User: The target is the chaperone NapD from Lysobacter. Its sequence is: MTAVAANAELHIASFVVQHRPEAALAMTAKIRESGDMELARAGEFRSIVLCECENQYAILDRIDALRAVPGVLNVALVYHHAEPREALKSPMPVAPALDANDHGVAP

The starting binder is this nanobody: DVQLQESGGGLVQAGGSLRLSCAASGSDLSNLLVGWWRQAPGKEREFVARILGGSRTYLADSVKGRFTISIDSAENTLALQMNRLKPEDTAVYYCFALEVMPYWGQGTQVTVSS

Backbone model:
């Protein structure tokens, strides 16, 4: 196993965000100001957000930032993949283990 | 659901070029993370290139300078232009899209002869 230097890692994640319709504008603004998130699908009560970050802790920060938007009810990490310089194996299910550690996120 | 169909694979001589296409339905590729992975016989699937949000691109070191990835928004297709092909580029190339969960195409064979 090659330890990937921090500058060679890339983390990709998808979030399902459950929210009230009123939260959509503020949530979208938060996503756009981050620089590393994209709104993949906008729904009235449920939206899909993609995140591309340099490490797993940045993913957690983005989840927390979305949770802080008034009217966001839940942010669930669904898929997570880290890419070192060498190819990683096929998609690891991102078990909700990152979300299941009692920080208040449930799928 | 996102459905993906690759095309454009084939046999090519070393030094040649090939263009892969991936047609998508079910979602707008411009909003997703989309790209290409490949798998050579006896090896694990490896990353080749991707685009996030239609603009942020990343290519594996082994293909930088030789491959270009792009999206045609009007046709909702993802393309991989492969130049200066080498025998080690021989693999099945899979189109990949992430919305909530990853979606994969069935793959297209690229064979580079020396």
């Amino acid at each position: 196993m090659t330890a990937v230097a921090a500058n060679a890692e890339l983390h990709i994640a998808s979030f399902v965000v459950q929210h009230r319709p009123e939260a959509a504008l503020a949530m979208t603004a938060k996503i756009r100001e981050s620089g590393d998130m994209e709104l993949a699908r906008a729904g009235e009560f449920r939206s899909i957000v993609l995140c591309e970050c340099e490490n797993q802790y940045a993913i957690l920060d983005r989840i927390d930032a979305l949770r802080a938007v008034p009217g966001v009810l839940n942010v669930a990490l669904v898929y997570h993949h880290a890419e070192p310089r060498e190819a990683l194996k096929s998609p690891m299910p991102v078990a909700p283990a990152l979300d299941a550690n009692d920080h208040g996120v449930a799928p | 659901d996102v459905q993906l169909q690759e095309s454009g694979g084939g046999l090519v001589q070393a030094g040649g070029s090939l263009r892969l296409s991936c047609a998508a339905s079910g979602s707008d590729l411009s909003n997703l993370l989309v790209g290409w992975w490949r798998q050579a016989p006896g090896k694990e699937r490896e990353f080749v290139a991707r685009i996030l949000g239609g603009s942020r691109t990343y290519l594996a070191d082994s293909v930088k300078g030789r491959f270009t990835i792009s999206i045609d928004s009007a046709e909702n297709t993802l393309a991989l232009q492969m130049n200066r092909l080498k025998p080690e580029d021989t693999a099945v190339y899979y189109c990949f899209a992430l919305e909530v969960m990853p979606y994969w195409g069935q793959g297209t064979q690229v064979t580079v002869s020396s």

What is the site like?

Advisor: It is mostly strands, with hydrophobic target residues such as I12, I48, L50 and Y79 alongside charged E38, R41, E52 and E83. Numbering runs sequentially along each chain, not by an antibody scheme. All structures and binding outcomes here are computed, not measured.

User: The first trial edits the binder with G26Y+L98W. The backbone of G26 in CDR1 hydrogen-bonds to target R41, and L98 in CDR3 rests on target L50 and Y79. What happens to binding?

Advisor: Predicted binding decreases, so the starting design remains the current lead. No reliable pose emerges. Either large ring might crowd the interface.

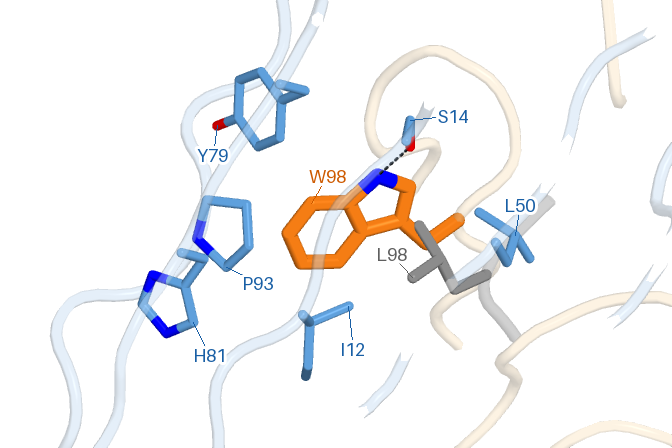
L98W near target L50 and Y79, with the old side chain gray, the new one orange and target residues blue. The close-ups each come from a single predicted structure, whose polar contacts are dashed; the text goes by what most predictions agree on, which may be fewer bonds.

User: V100 in CDR3 touches target I48 and V78, and its backbone bonds to target S14. Does V100L strengthen binding?

Advisor: Yes, predicted binding strengthens, making this the current lead. Leucine keeps those contacts and reaches target V16. Its extra length probably fills this hydrophobic patch better, although binder S27 and R50 lose some contacts.

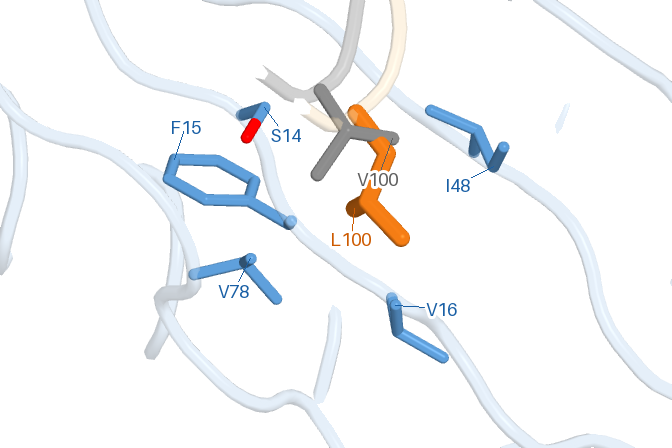
V100L among target S14, V16, I48 and V78.

User: In CDR2, L52 lies against target E38, L50 and E52. R56 bonds to the backbone of target G35, touches D36 and pairs with E52. Does L52N+R56M retain less affinity than the current lead?

Advisor: Yes, far less is predicted, with no dependable pose. Losing hydrophobic bulk, or a positive charge beside acidic residues, could be responsible.

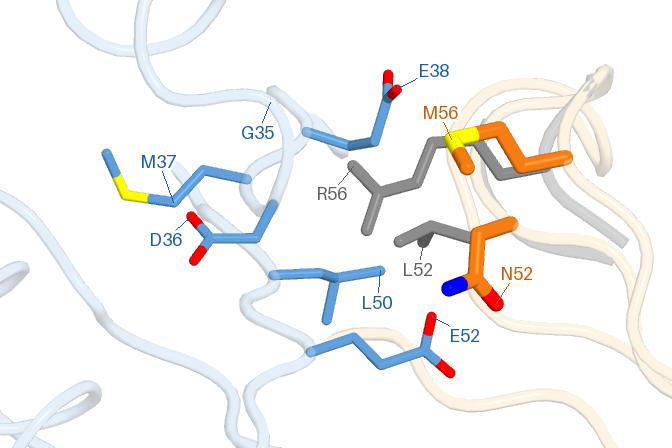
L52N+R56M beside target G35, D36, E38, L50 and E52.

User: E99 in CDR3 forms a salt bridge with target R41 and touches I48, while L100 contacts target S14, V16, I48 and V78. What does E99L+L100I do?

Advisor: Modelled binding decreases. L99 touches target R41 and I48 without the bridge, and I100 misses V16. Either loss may matter.

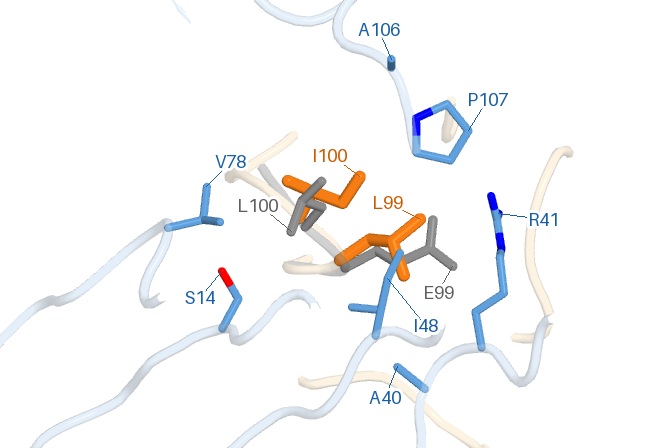
E99L+L100I near target S14, R41, I48 and V78.

User: N31 in CDR1 sits against target A40. Does N31T strengthen binding?

Advisor: No, predicted binding stays about the same, and the edit is not kept. Threonine holds that contact and bonds to the backbone of target A40, perhaps only replacing a bond to water.

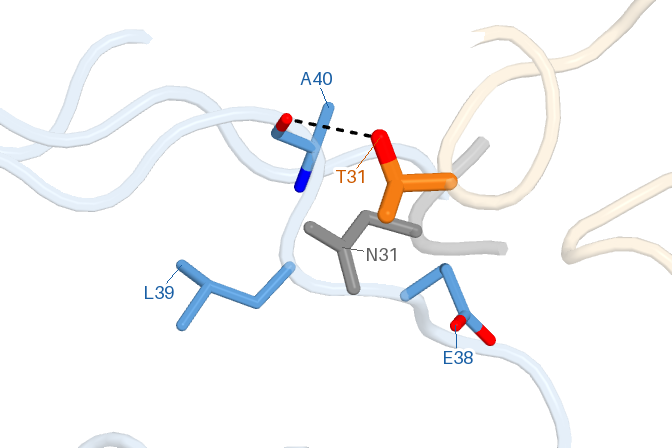
N31T beside target E38, L39 and A40.

User: R56 engages target G35, D36 and E52, Y58 in CDR2 hydrogen-bonds to target R85, and P102 in CDR3 touches target Y79. Does R56Q+Y58W+P102V retain less affinity?

Advisor: Yes, much less is expected, and its placement is uncertain. Position 56 again loses its charge, a possible cause, but the other edits could contribute.

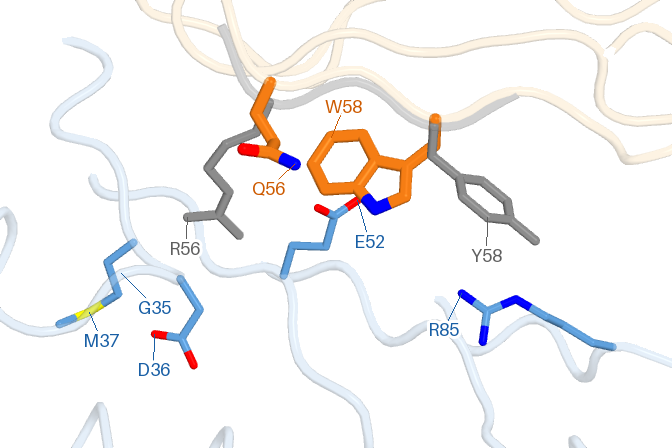
R56Q and Y58W near target G35, D36, E52 and R85.

User: With N31 on target A40 and E99 paired with target R41, what happens with N31D+E99R?

Advisor: Predicted binding falls sharply. D31 only grazes target A40, and R99 puts a positive charge near target R41. Repulsion is a likely contributor, though it isn't tested alone.

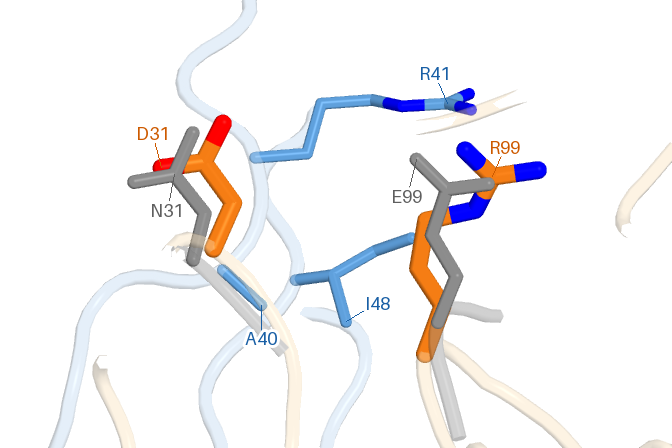
N31D+E99R near target A40, R41 and I48.

User: N31 meets target A40, and L98 meets target L50 and Y79. Does N31Y+L98V strengthen binding?

Advisor: No, modelled binding weakens. Y31 still touches target A40, but the binder shifts and V98 keeps only Y79. Valine may be too short to reach target L50.

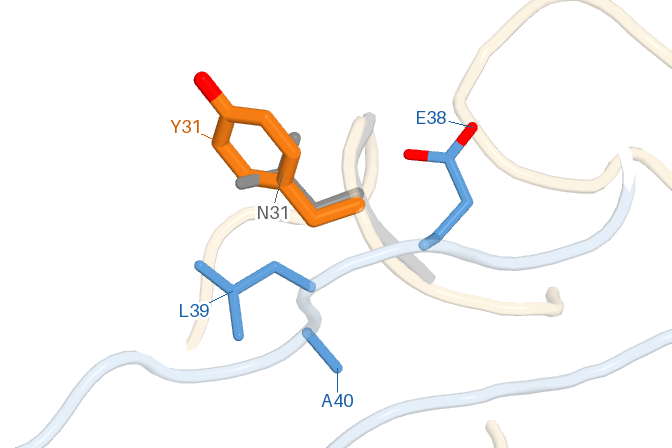
N31Y beside target E38, L39 and A40.

User: L98 rests on target L50 and Y79, and E99 bridges to target R41. Does L98F+E99N retain less affinity?

Advisor: Yes, far less is predicted, and no convincing complex forms. This is another ring at position 98, possibly too bulky, but the lost charge clouds the comparison.

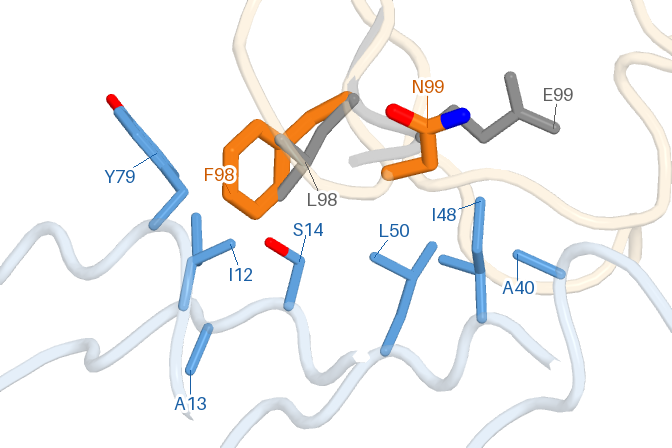
L98F+E99N near target I48, L50 and Y79.

User: L32 in CDR1 touches target A40. What happens to binding with L32S?

Advisor: It is predicted to decrease. Serine makes no lasting target contact, so leucine's hydrophobic bulk probably helps, through packing or by supporting the loop.

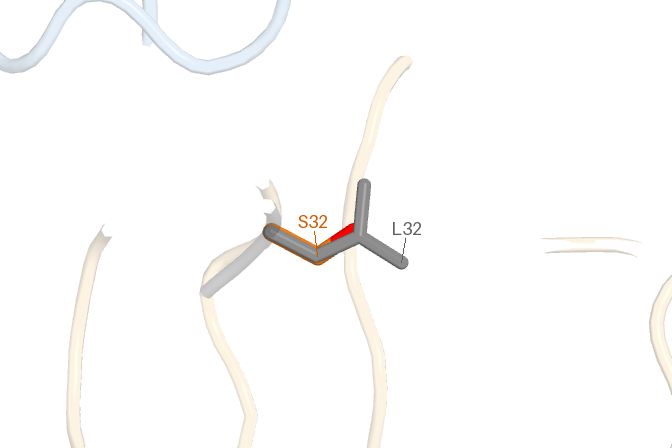
L32S, with no target residue close enough to be drawn.

User: L52 contacts target E38, L50 and E52, and Y58 bonds to target R85. Does L52M+Y58G strengthen binding?

Advisor: Yes, predicted binding strengthens, and both edits join the current lead. M52 touches target E38 and E52, while G58 has no stable partner. In the binder's framework, W37 and the backbone of F47 gain hydrogen bonds to target E83. Flexible methionine or removal of the ring may let the framework settle closer.

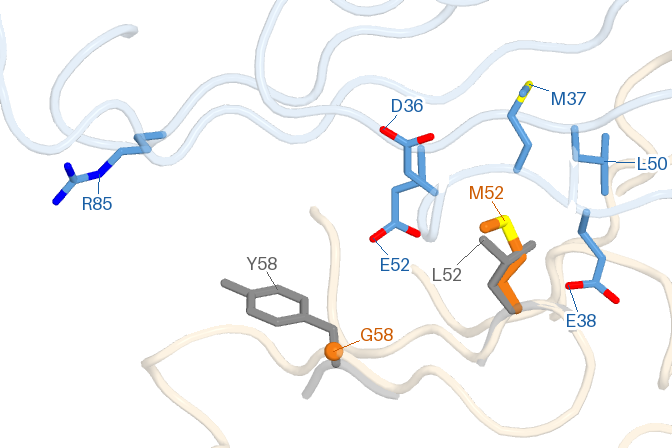
L52M+Y58G near target E38, L50, E52 and R85.

User: P102 lies against target Y79. Does P102A retain less affinity than the current lead?

Advisor: No, it is predicted to retain about the same, so the current lead stands. Alanine still touches target Y79. The binder moves, bringing its F96 onto target Y79 and its L98 onto target A13. Proline's ring seems dispensable.

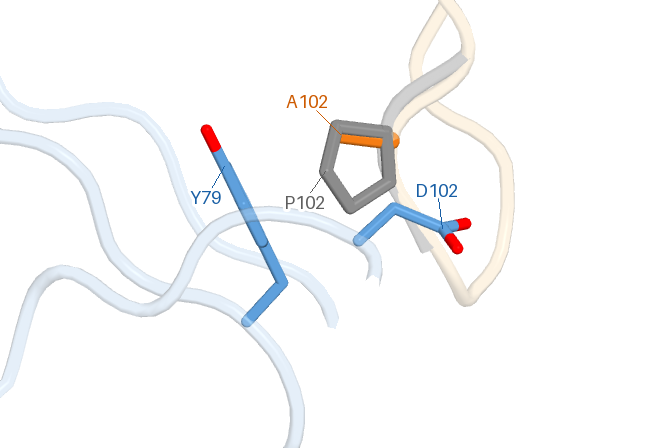
P102A near target Y79 and D102.

User: L33 in CDR1 touches target I12, R56 now only brushes target G35 and D36, and P102 meets target Y79. What does L33Y+R56K+P102A do?

Advisor: Predicted binding increases, and all three edits enter the current lead. In a shifted pose, Y33 keeps target I12 and adds packing and a hydrogen bond with E52. K56 bonds to the backbones of target G35 and M37 and pairs with E38, while A102 stays on target Y79. The new polar contacts plausibly outweigh some packing lost elsewhere, though credit can't yet be divided.

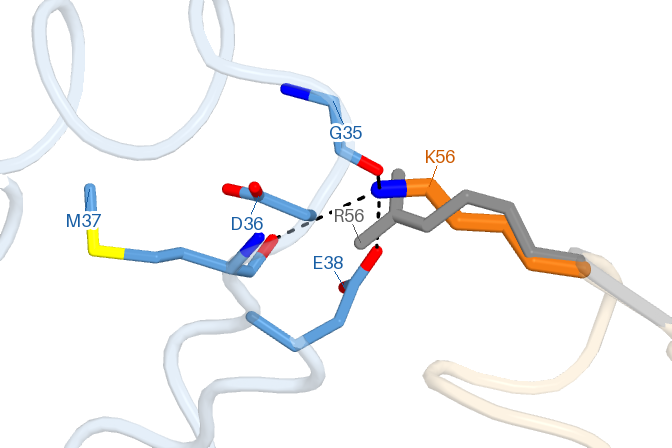
R56K beside target G35, D36, M37 and E38.

User: Y33 lies on target I12 and E52 and hydrogen-bonds to the latter. Does Y33F strengthen binding?

Advisor: No, computed binding gets weaker. Phenylalanine keeps only target I12, the pose changes, and binder K56 loses its packing on target E38. Only the hydroxyl is removed, so its bond to target E52 probably helps position the binder.

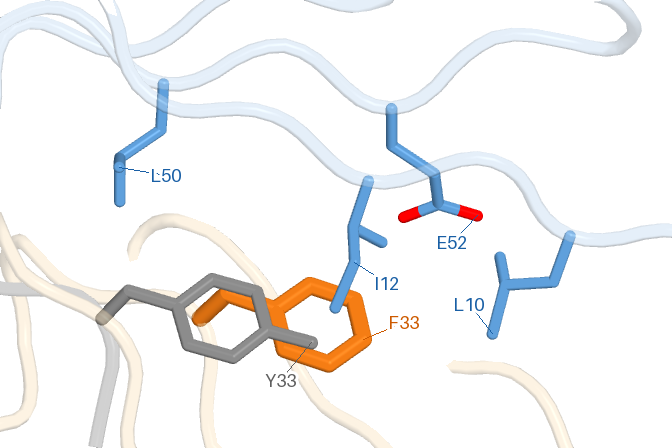
Y33F among target L10, I12, L50 and E52.

User: R50 in CDR2 pairs with target E52. In CDR3, F96 touches target Y79, and L98 touches target A13, S14, L50 and Y79. Does R50T+F96K+L98Y retain less affinity?

Advisor: Yes, far less is expected, with no trustworthy pose. The edits remove a salt bridge, put a charge at a hydrophobic contact and enlarge position 98. Any could hurt.

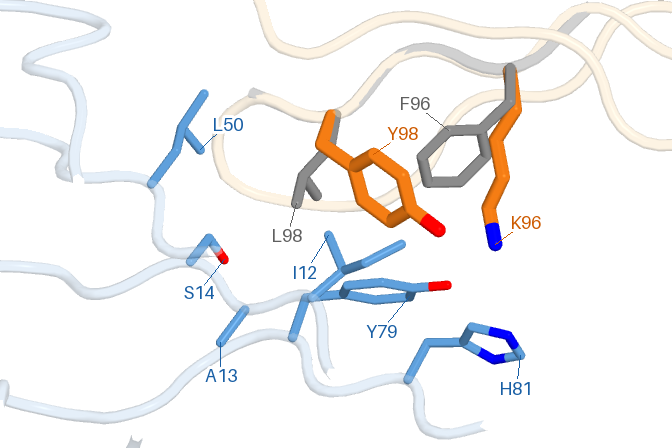
F96K and L98Y near target A13, S14, L50 and Y79.

User: With L98 against target A13, S14, L50 and Y79, what happens with L98V alone?

Advisor: Predicted binding drops steeply. Valine touches only target I12 and Y79, the binder shifts, and its framework loses both hydrogen bonds to target E83. Leucine's reach appears to seat the wider interface.

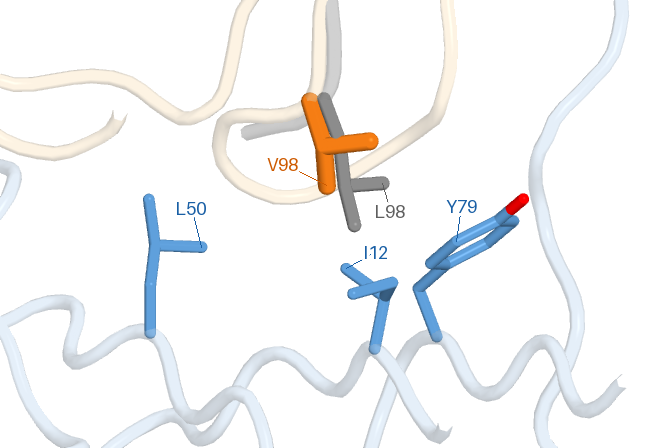
L98V among target I12, L50 and Y79.

User: N31 touches target A40, S55 in CDR2 has no regular partner, and E99 pairs with target R41 and touches I48. Does N31T+S55R+E99F strengthen binding?

Advisor: No, predicted binding stays about level, and the current lead is unchanged. T31 skims target L39, A40 and L50, R55 finds no steady contact, and F99 lies on target A40, R41 and I48. The ring's packing may make up for the lost salt bridge.

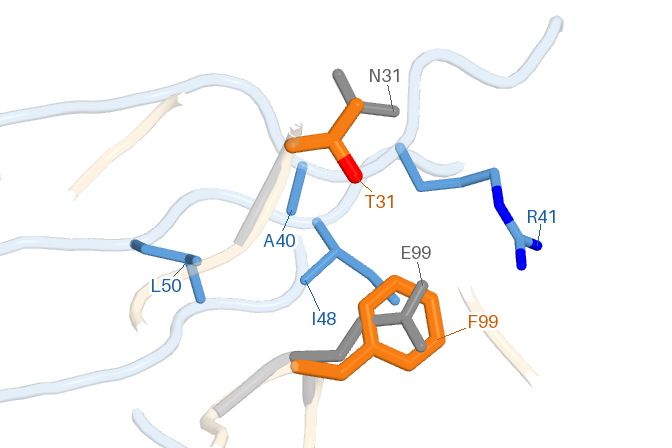
N31T and E99F near target A40, R41, I48 and L50.

User: Which design is best overall?

Advisor: The one carrying L33Y+L52M+R56K+Y58G+V100L+P102A. It has a confidently modelled interface and is predicted to bind far better than the start. Its sequence is: DVQLQESGGGLVQAGGSLRLSCAASGSDLSNLYVGWWRQAPGKEREFVARIMGGSKTGLADSVKGRFTISIDSAENTLALQMNRLKPEDTAVYYCFALELMAYWGQGTQVTVSS

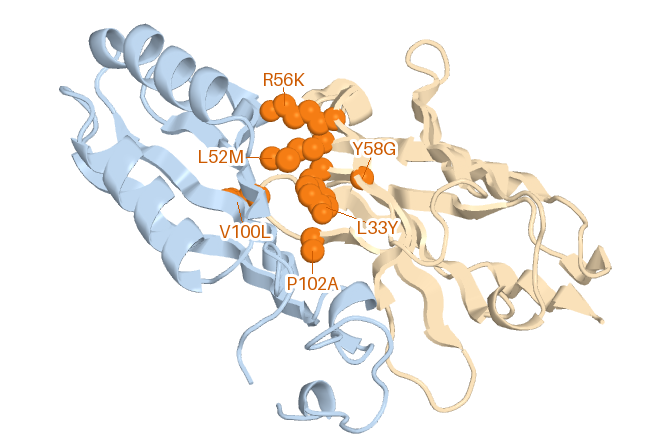
The whole final complex, target pale blue and binder pale orange, with side chains that differ from the start as orange spheres.

User: What does this target want from a binder?

Advisor: The predictions favor leucines at binder positions 98 and 100, the first against target L50 and Y79, the second reaching target V16, I48 and V78. Valine does worse at both. Every variant with a ring at 98 also does worse, though always with other edits present.

Toward the acidic target residues, they favor hydrogen-bond donors and positive charges: binder Y33 and R50 at target E52, K56 at target E38, and framework bonds to target E83. The Y33 hydroxyl has the most direct support, while M52 and G58 are supported only as a pair. Facing target R41, glutamate suits binder position 99, and phenylalanine may be tolerated. Threonine at 31 and alanine at 102 make little difference alone.

They argue against shortening binder L98, replacing L32 with serine or removing the Y33 hydroxyl. On evidence from combined edits, also avoid a positive charge at 99 or a neutral residue at 56.